# Swapping residues in a minibinder against an isochorismatase family protein

The target was an isochorismatase family protein from Lactobacillales.

Target sequence: ENTIITSPHKIFGPESNDLALQLRKNGIDTVILAGMNANLCVDSHLRELVESGFHVHVAADATGAPGQEAYDAAITNFGFVADRTMSTAEVLEEL

Starting binder: LIIDENFLRMMKKFEKEEDDDDDDDDDEKFMKKQFKKILKLEKLAATKERKNGNKITIVFFFV

Co-folded model of the target and the binder:
Amino acid sequence: ENTIITSPHKIFGPESNDLALQLRKNGIDTVILAGMNANLCVDSHLRELVESGFHVHVAADATGAPGQEAYDAAITNFGFVADRTMSTAEVLEEL
Amino acid sequence: LIIDENFLRMMKKFEKEEDDDDDDDDDEKFMKKQFKKILKLEKLAATKERKNGNKITIVFFFV
């Protein structure tokens, strides 16, 4: 079992953490995002990683947000930005 | 897989205090349900062996 712990982001996006370093160091070109909050740090990482040249997917049913309205807005934006939005089952298949 | 240090802290808090706060308002209940789903995926993904040669990973965040 091989779990990499990245430093915490300071605001919302990856500019302040070492995620991109860890991804490149480990030869990763495709990233699935999950966690909270969908409309905040997940959204920011999605956009910045896409801009950095990664293939980025979101495990939509493994994200969350403060309230349904924020969650729905984030899911909508994932559809415009991510290569795919995926279910948990699809994620486990791809891993 | 990759986890954010904030996410790791929340995992540990959840394991220690999972029986506190049965009083939460609707937004807190909504977020707790969502976090349980997220944690379920993390646990399942962590038990899958990821070998050298895979160019895909999953990353978990917490604000």

All structures and binding effects described here were computed by a predictive model, and none was measured in a laboratory.

## Mutant 1

The starting binder, the first parent, received three swaps: D to W at position 27, R to E at position 50 and V to W at position 59. D27 and R50 only grazed target G67 and L95, respectively, while V59, in the binder's second strand, rested on target L19 and V31.

Predicted binding was greatly reduced, and the swaps were dropped. W27 engaged target A65 to G67, E50 made little contact, and W59 kept its backbone hydrogen bonds while reaching target L33 and H45. Binder F30 lost target G67 and Q68, so the bulky tryptophans may have displaced existing packing.

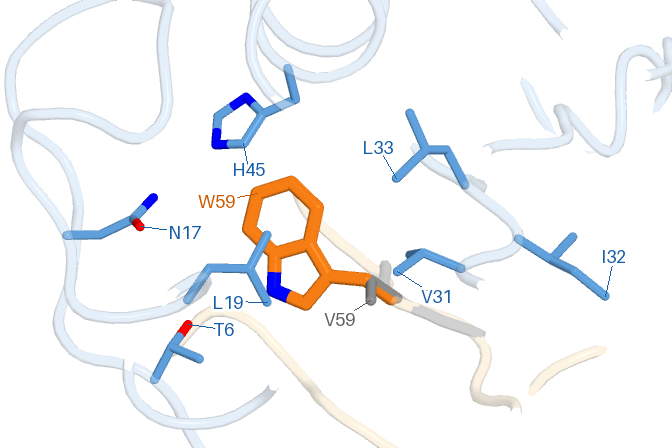
V to W at position 59, with the old side chain gray, the new one orange, and target residues including L19, L33 and H45 blue. Only one of the repeated predictions is pictured each time, with dashes for its possible hydrogen bonds; some don't hold up in repeat predictions, and the text doesn't count them.

## Mutant 2

Next came N to D at position 6 and I to M at position 38. N6 brushed target P8 and H9, and I38, on the second helix, sat against target G35, M36, A62 and T63.

The pair reduced predicted binding, so the parent stayed. D6 had no lasting contact, while M38 touched the same residues as isoleucine. Binder F35 lost target M36, perhaps because flexible methionine supported this patch less well, though either swap could have been responsible.

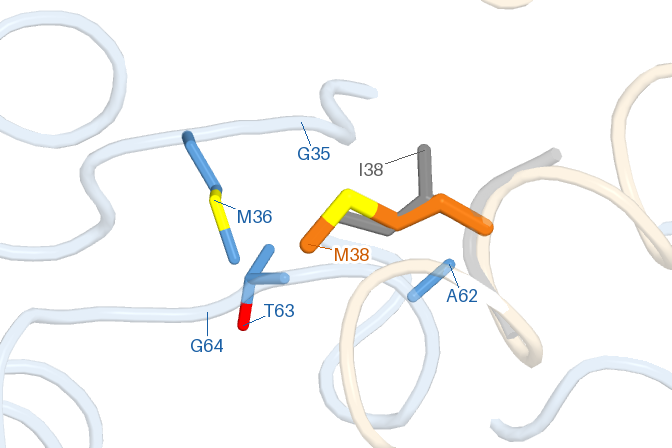
I to M at position 38, beside target G35, M36, A62 and T63.

## Mutant 3

This mutant combined L to P at position 1, F to V at position 61 and V to N at position 63. L1 touched target T3 and shared backbone hydrogen bonds with target N2 and I4. At the binder's other end, F61 contacted target H9, L19, L33, C41 and H45, and V63 leaned on target C41.

Predicted binding improved, making this the new parent. P1 kept only the bond to target I4. V61 and N63 preserved their backbone pairing, with V61 fitting against target C41, V42 and H45 and N63 adding hydrogen bonds to the backbone of target N37 and C41. A compact strand residue and a polar terminus plausibly suited this site, but no swap was tested alone.

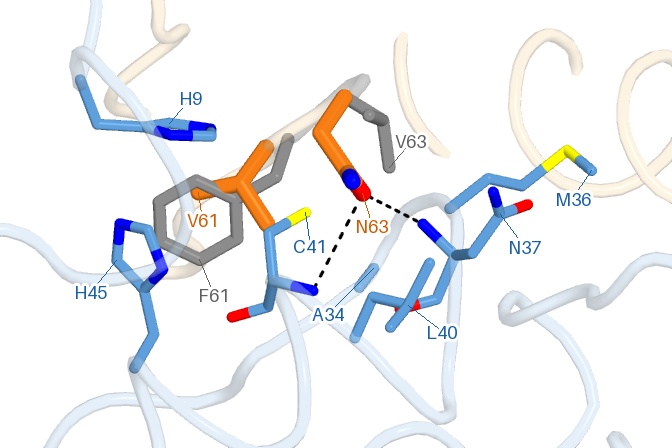
F to V at position 61 and V to N at position 63, near target M36, N37, C41 and H45.

## Mutant 4

The swaps were E to R at position 5 and L to F at position 41. E5 paired with the backbone of target T6 and touched target P8. L41, on the second helix, faced the target helix carrying T88, V91 and L92.

Predicted binding was reduced, and neither swap was kept. R5 reproduced the old contacts, and F41 added target A34, A59 and A62, while binder I58 lost target L95. The ring may have crowded the site despite touching more of it, or the charge reversal may have hurt.

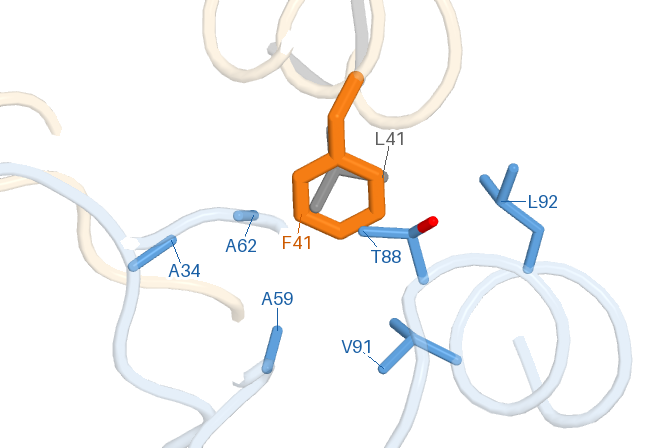
L to F at position 41, among target A59, A62, T88, V91 and L92.

## Mutant 5

Here the parent took P to Q at position 1, K to Y at position 55 and F to L at position 60. P1 bonded to the backbone of target I4, K55 lay against target D29, and F60 covered target A34.

With predicted binding reduced, the parent was retained. Q1 added target N2 and T3, and L60 still met target A34. Y55 kept its backbone bonds but no longer lay against target D29. Removing a positive charge beside that aspartate was one possible cost.

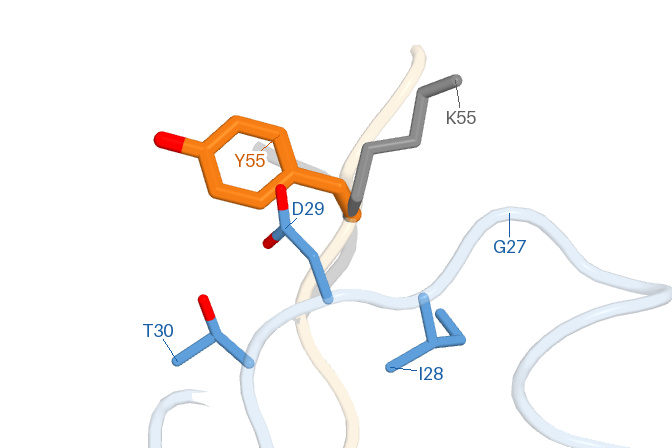
K to Y at position 55, near target I28, D29 and T30.

## Mutant 6

P to L at position 1 restored the original first residue, alongside F to E at position 35. P1 had bonded to target I4, and F35 had rested on target M36.

This reduced predicted binding, and both swaps were discarded. L1 recovered target N2 and T3, but binder N63 lost its hydrogen bond to target C41. E35 still touched target M36, although a carboxylate was probably a poorer partner for methionine than an aromatic ring.

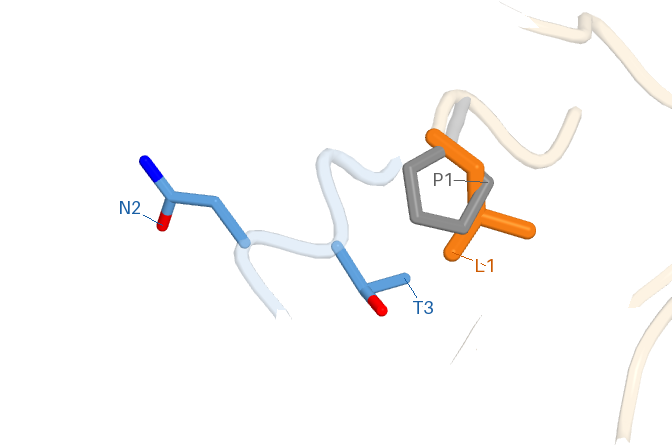
P to L at position 1, beside target N2 and T3.

## Mutant 7

Both swaps lay on the second helix: I to S at position 38 and L to Y at position 41. I38 had covered target G35, M36, A62 and T63, and L41 had met target T88, V91 and L92.

Predicted binding was reduced, leaving the parent in place. S38 traded all its packing for a hydrogen bond to the backbone of target A62, while Y41 added target A59 and A62. Serine likely left a hydrophobic patch underfilled, and tyrosine may have been too large.

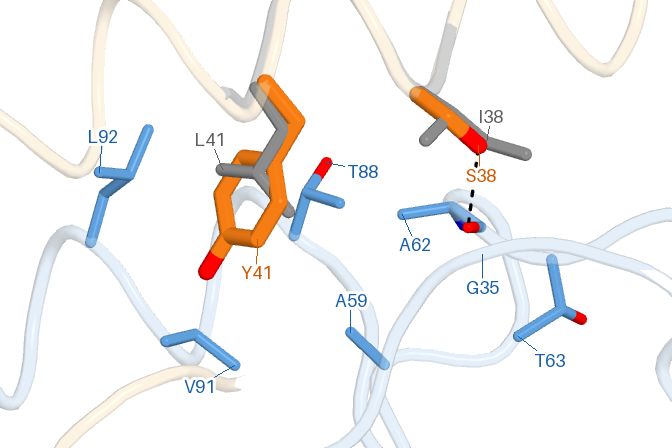
L to Y at position 41 and I to S at position 38, with target G35, A62, T88 and V91.

## Mutant 8

This mutant carried P to L at position 1, F to M at position 30 and I to T at position 58. P1 bonded to target I4, F30 lay across target G67, Q68 and Y71, and I58 touched target I32 and L95.

Predicted binding was essentially unchanged, and the parent stayed. L1 added target T3, T58 kept the same partners as isoleucine, and M30 made no steady contact. Either the ring at position 30 was dispensable or gains elsewhere, such as binder E49 meeting target L95, offset its loss.

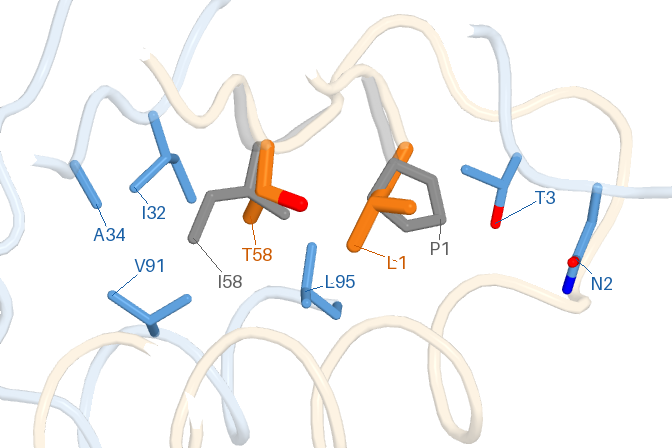
I to T at position 58 and P to L at position 1, with target I32, L95, N2 and T3.

## Mutant 9

The next set was N to H at position 6, D to E at position 27 and Q to I at position 34. N6 touched target P8 and bonded to the backbone of target H9, and D27 skimmed target G67. Q34 touched target G64 and bonded to the backbone of target A65.

The set reduced predicted binding and was dropped. H6 kept only target P8, E27 and I34 made glancing contacts, and binder F30 came off its patch. The lost hydrogen bonds probably mattered, since amide side chains can satisfy exposed loop backbone in a way isoleucine cannot.

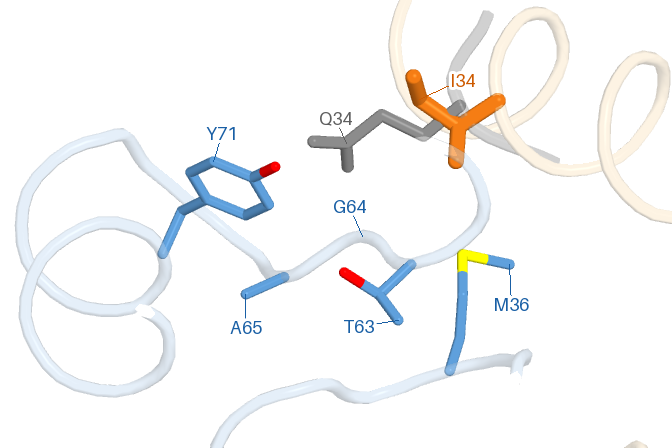
Q to I at position 34, near target M36, T63, G64 and A65.

## Mutant 10

N to Y at position 6 came with K to L at position 55 and I to M at position 58. N6 had engaged target P8 and H9, K55 target D29 and T30, and I58 target I32 and L95.

Predicted binding was reduced, so nothing carried forward. Y6 touched target P8 and H9 without the hydrogen bond, L55 retained only backbone pairing, and M58 added target V91. The extra nonpolar contact apparently failed to repay the lost polar interactions.

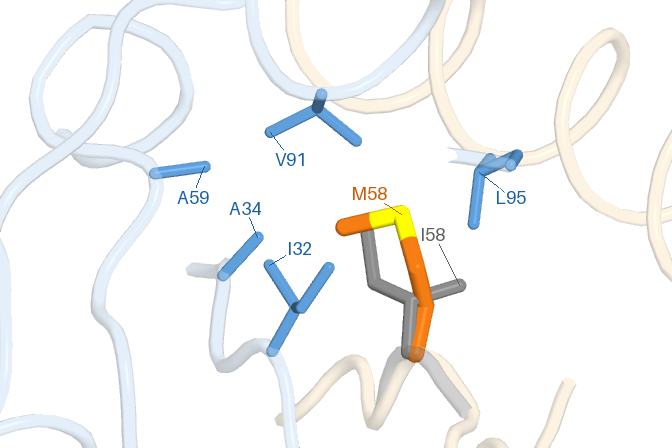
I to M at position 58, among target I32, V91 and L95.

## Mutant 11

The parent received I to L at position 2, F to K at position 30 and K to Q at position 55. I2 nestled against target I4, L19 and L23, F30 against target G67, Q68 and Y71, and K55 against target D29.

The result was reduced predicted binding, and the parent remained. L2 kept the same partners, K30 found none, and Q55 held only its backbone bonds. Binder M31 also lost target A65 and P66. A looser helix and the missing charge at position 55 were both plausible causes.

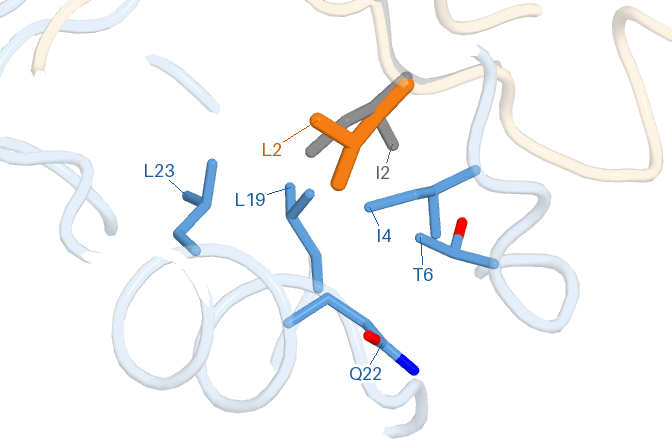
I to L at position 2, beside target I4, L19 and L23.

## Mutant 12

This mutant paired K to R at position 55 with I to V at position 58. K55 lay against target D29 and paired with the backbone of target D29 and T30, while I58 touched target I32 and L95.

Predicted binding improved, and both swaps passed into the new parent. R55 kept lysine's contacts and added a salt bridge to target D29, and V58 still reached both of isoleucine's partners. Arginine's longer reach and broad charged group offered the likeliest explanation, although valine may have contributed.

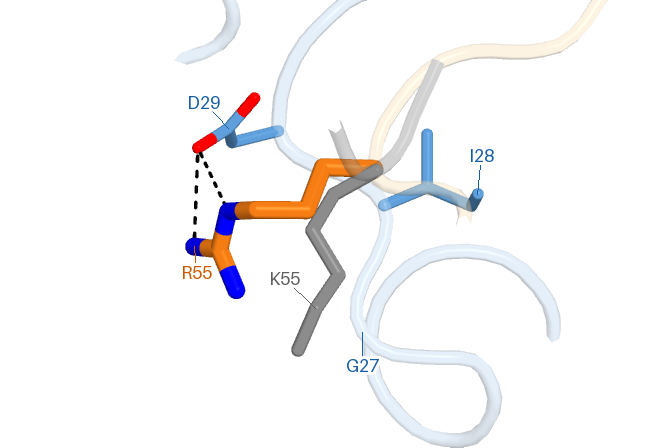
K to R at position 55, near target G27, I28 and D29.

## Mutant 13

The swaps were P to A at position 1, D to N at position 27 and L to I at position 41. In this parent, P1 bonded to target I4, D27 touched target P66 and G67, and L41 met target A62, T88 and V91.

They reduced predicted binding and were not kept. A1 preserved the backbone bond, N27 bonded to the backbone of target G67, and I41 lost target A62. Contacts also shifted at binder F30, M31 and Q34, suggesting that the helix had settled differently, possibly because isoleucine branches closer to the backbone.

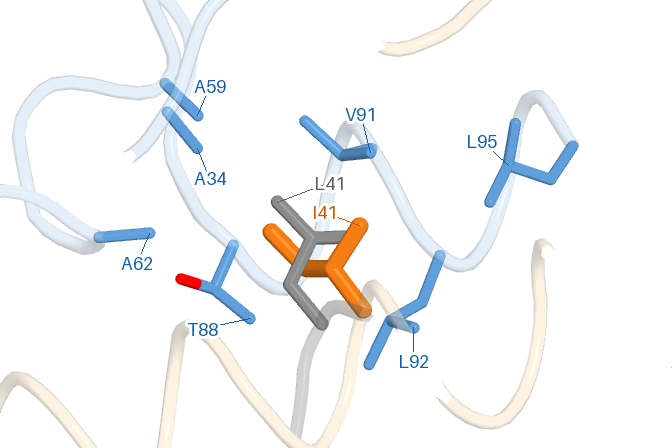
L to I at position 41, among target A62, T88, V91 and L92.

## Mutant 14

P to Q at position 1 was combined with D to S at position 4. P1 bonded to target I4, while D4 touched target P8 and bonded to the backbone of target H9.

Predicted binding was reduced, so the parent stood. Q1 gained hydrogen bonds to target N2 and T3, but S4 merely brushed target I5 and T6. Losing aspartate's hold on the target loop probably outweighed the gains at the terminus.

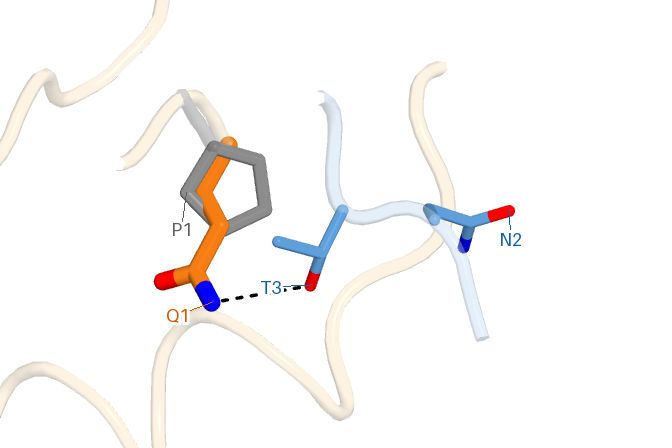
P to Q at position 1, beside target N2 and T3.

## Mutant 15

Next were I to L at position 3 and R to A at position 50. I3 touched target T3 and I5 and paired with the backbone of target I4 and T6. R50 scarcely reached target N2.

Predicted binding remained about the same, and the swaps were not adopted. Both new residues mirrored the old contacts, suggesting that position 3 accepted a similar hydrophobic side chain and that the arginine contributed little.

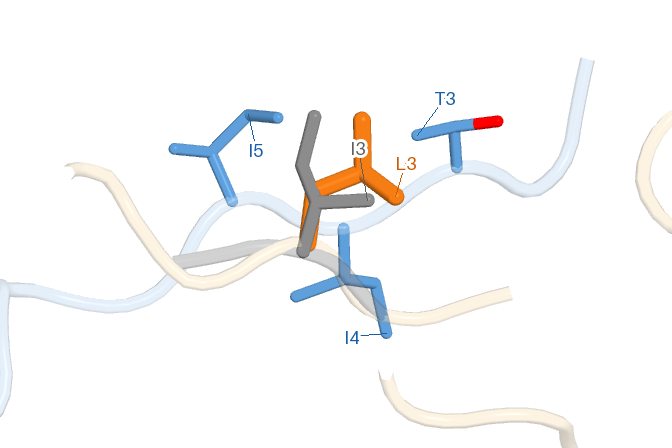
I to L at position 3, alongside target T3, I4 and I5.

## Mutant 16

This mutant brought together I to M at position 38, L to Y at position 41 and N to T at position 63. I38 covered target G35, M36, A62 and T63, and L41 met target A62, T88 and V91. N63 touched target L40 and C41 and bonded to the backbone of target M36, N37 and C41.

Predicted binding was sharply reduced, and the parent was kept. M38 held the same partners, Y41 lost target V91, and T63 stayed hydrogen bonded but lost target L40. These modest changes did not explain the size of the drop, though M38 and Y41 had each appeared in an earlier mutant with reduced predicted binding.

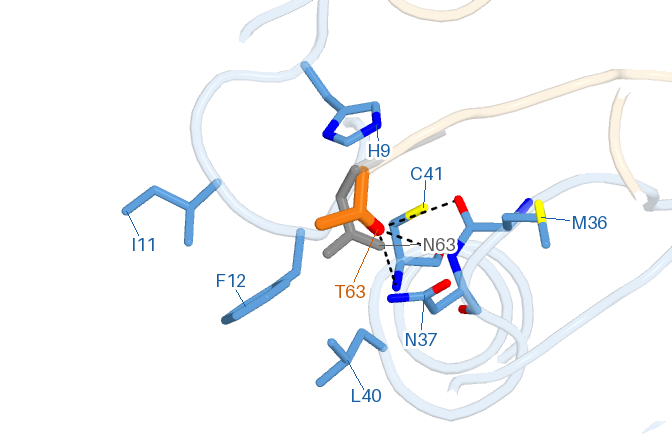
N to T at position 63, near target M36, N37, L40 and C41.

## The best design and what the predictions favored

Mutant 12 was the best overall, with predicted binding greatly improved over the start. It carried P1, V61 and N63 from mutant 3, plus R55 and V58.

Final binder: PIIDENFLRMMKKFEKEEDDDDDDDDDEKFMKKQFKKILKLEKLAATKERKNGNRITVVFVFN

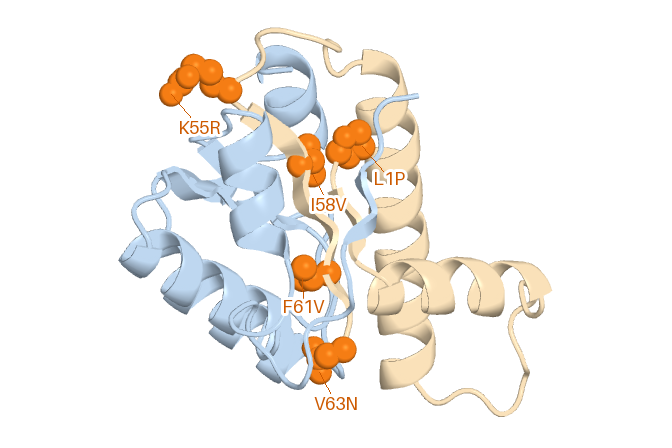
The final complex, with the target pale blue, the binder pale orange and side chains that differ from the start as orange spheres.

The modelled interface rested on two binder strands and a helix. Binder positions 1 to 5 paired with the backbone of target I4 and T6, and positions 55 to 63 paired along target D29 to M36, supported by hydrophobic side chains at positions 2, 3, 56 and 58 to 62. On the helix, binder M31, F35 and I38 gathered around target M36, while L41 and L44 met the target helix spanning T88 to L92.

Because swaps always came in groups, preferences at single positions remained inferences. The predictions favored arginine at binder position 55 beside target D29, compact valines at 58 and 61, isoleucine at 38 and leucine at 41. They also favored side chains able to hydrogen bond to exposed target backbone, as binder D4, N6, Q34 and N63 did.

They disfavored mutants with tryptophans at positions 27 and 59, an aromatic ring or isoleucine at 41, methionine or serine at 38, glutamate at 35, or a neutral residue at 55. Touching more target residues was not enough to improve predicted binding, and matching each site's size and polarity appeared to matter more.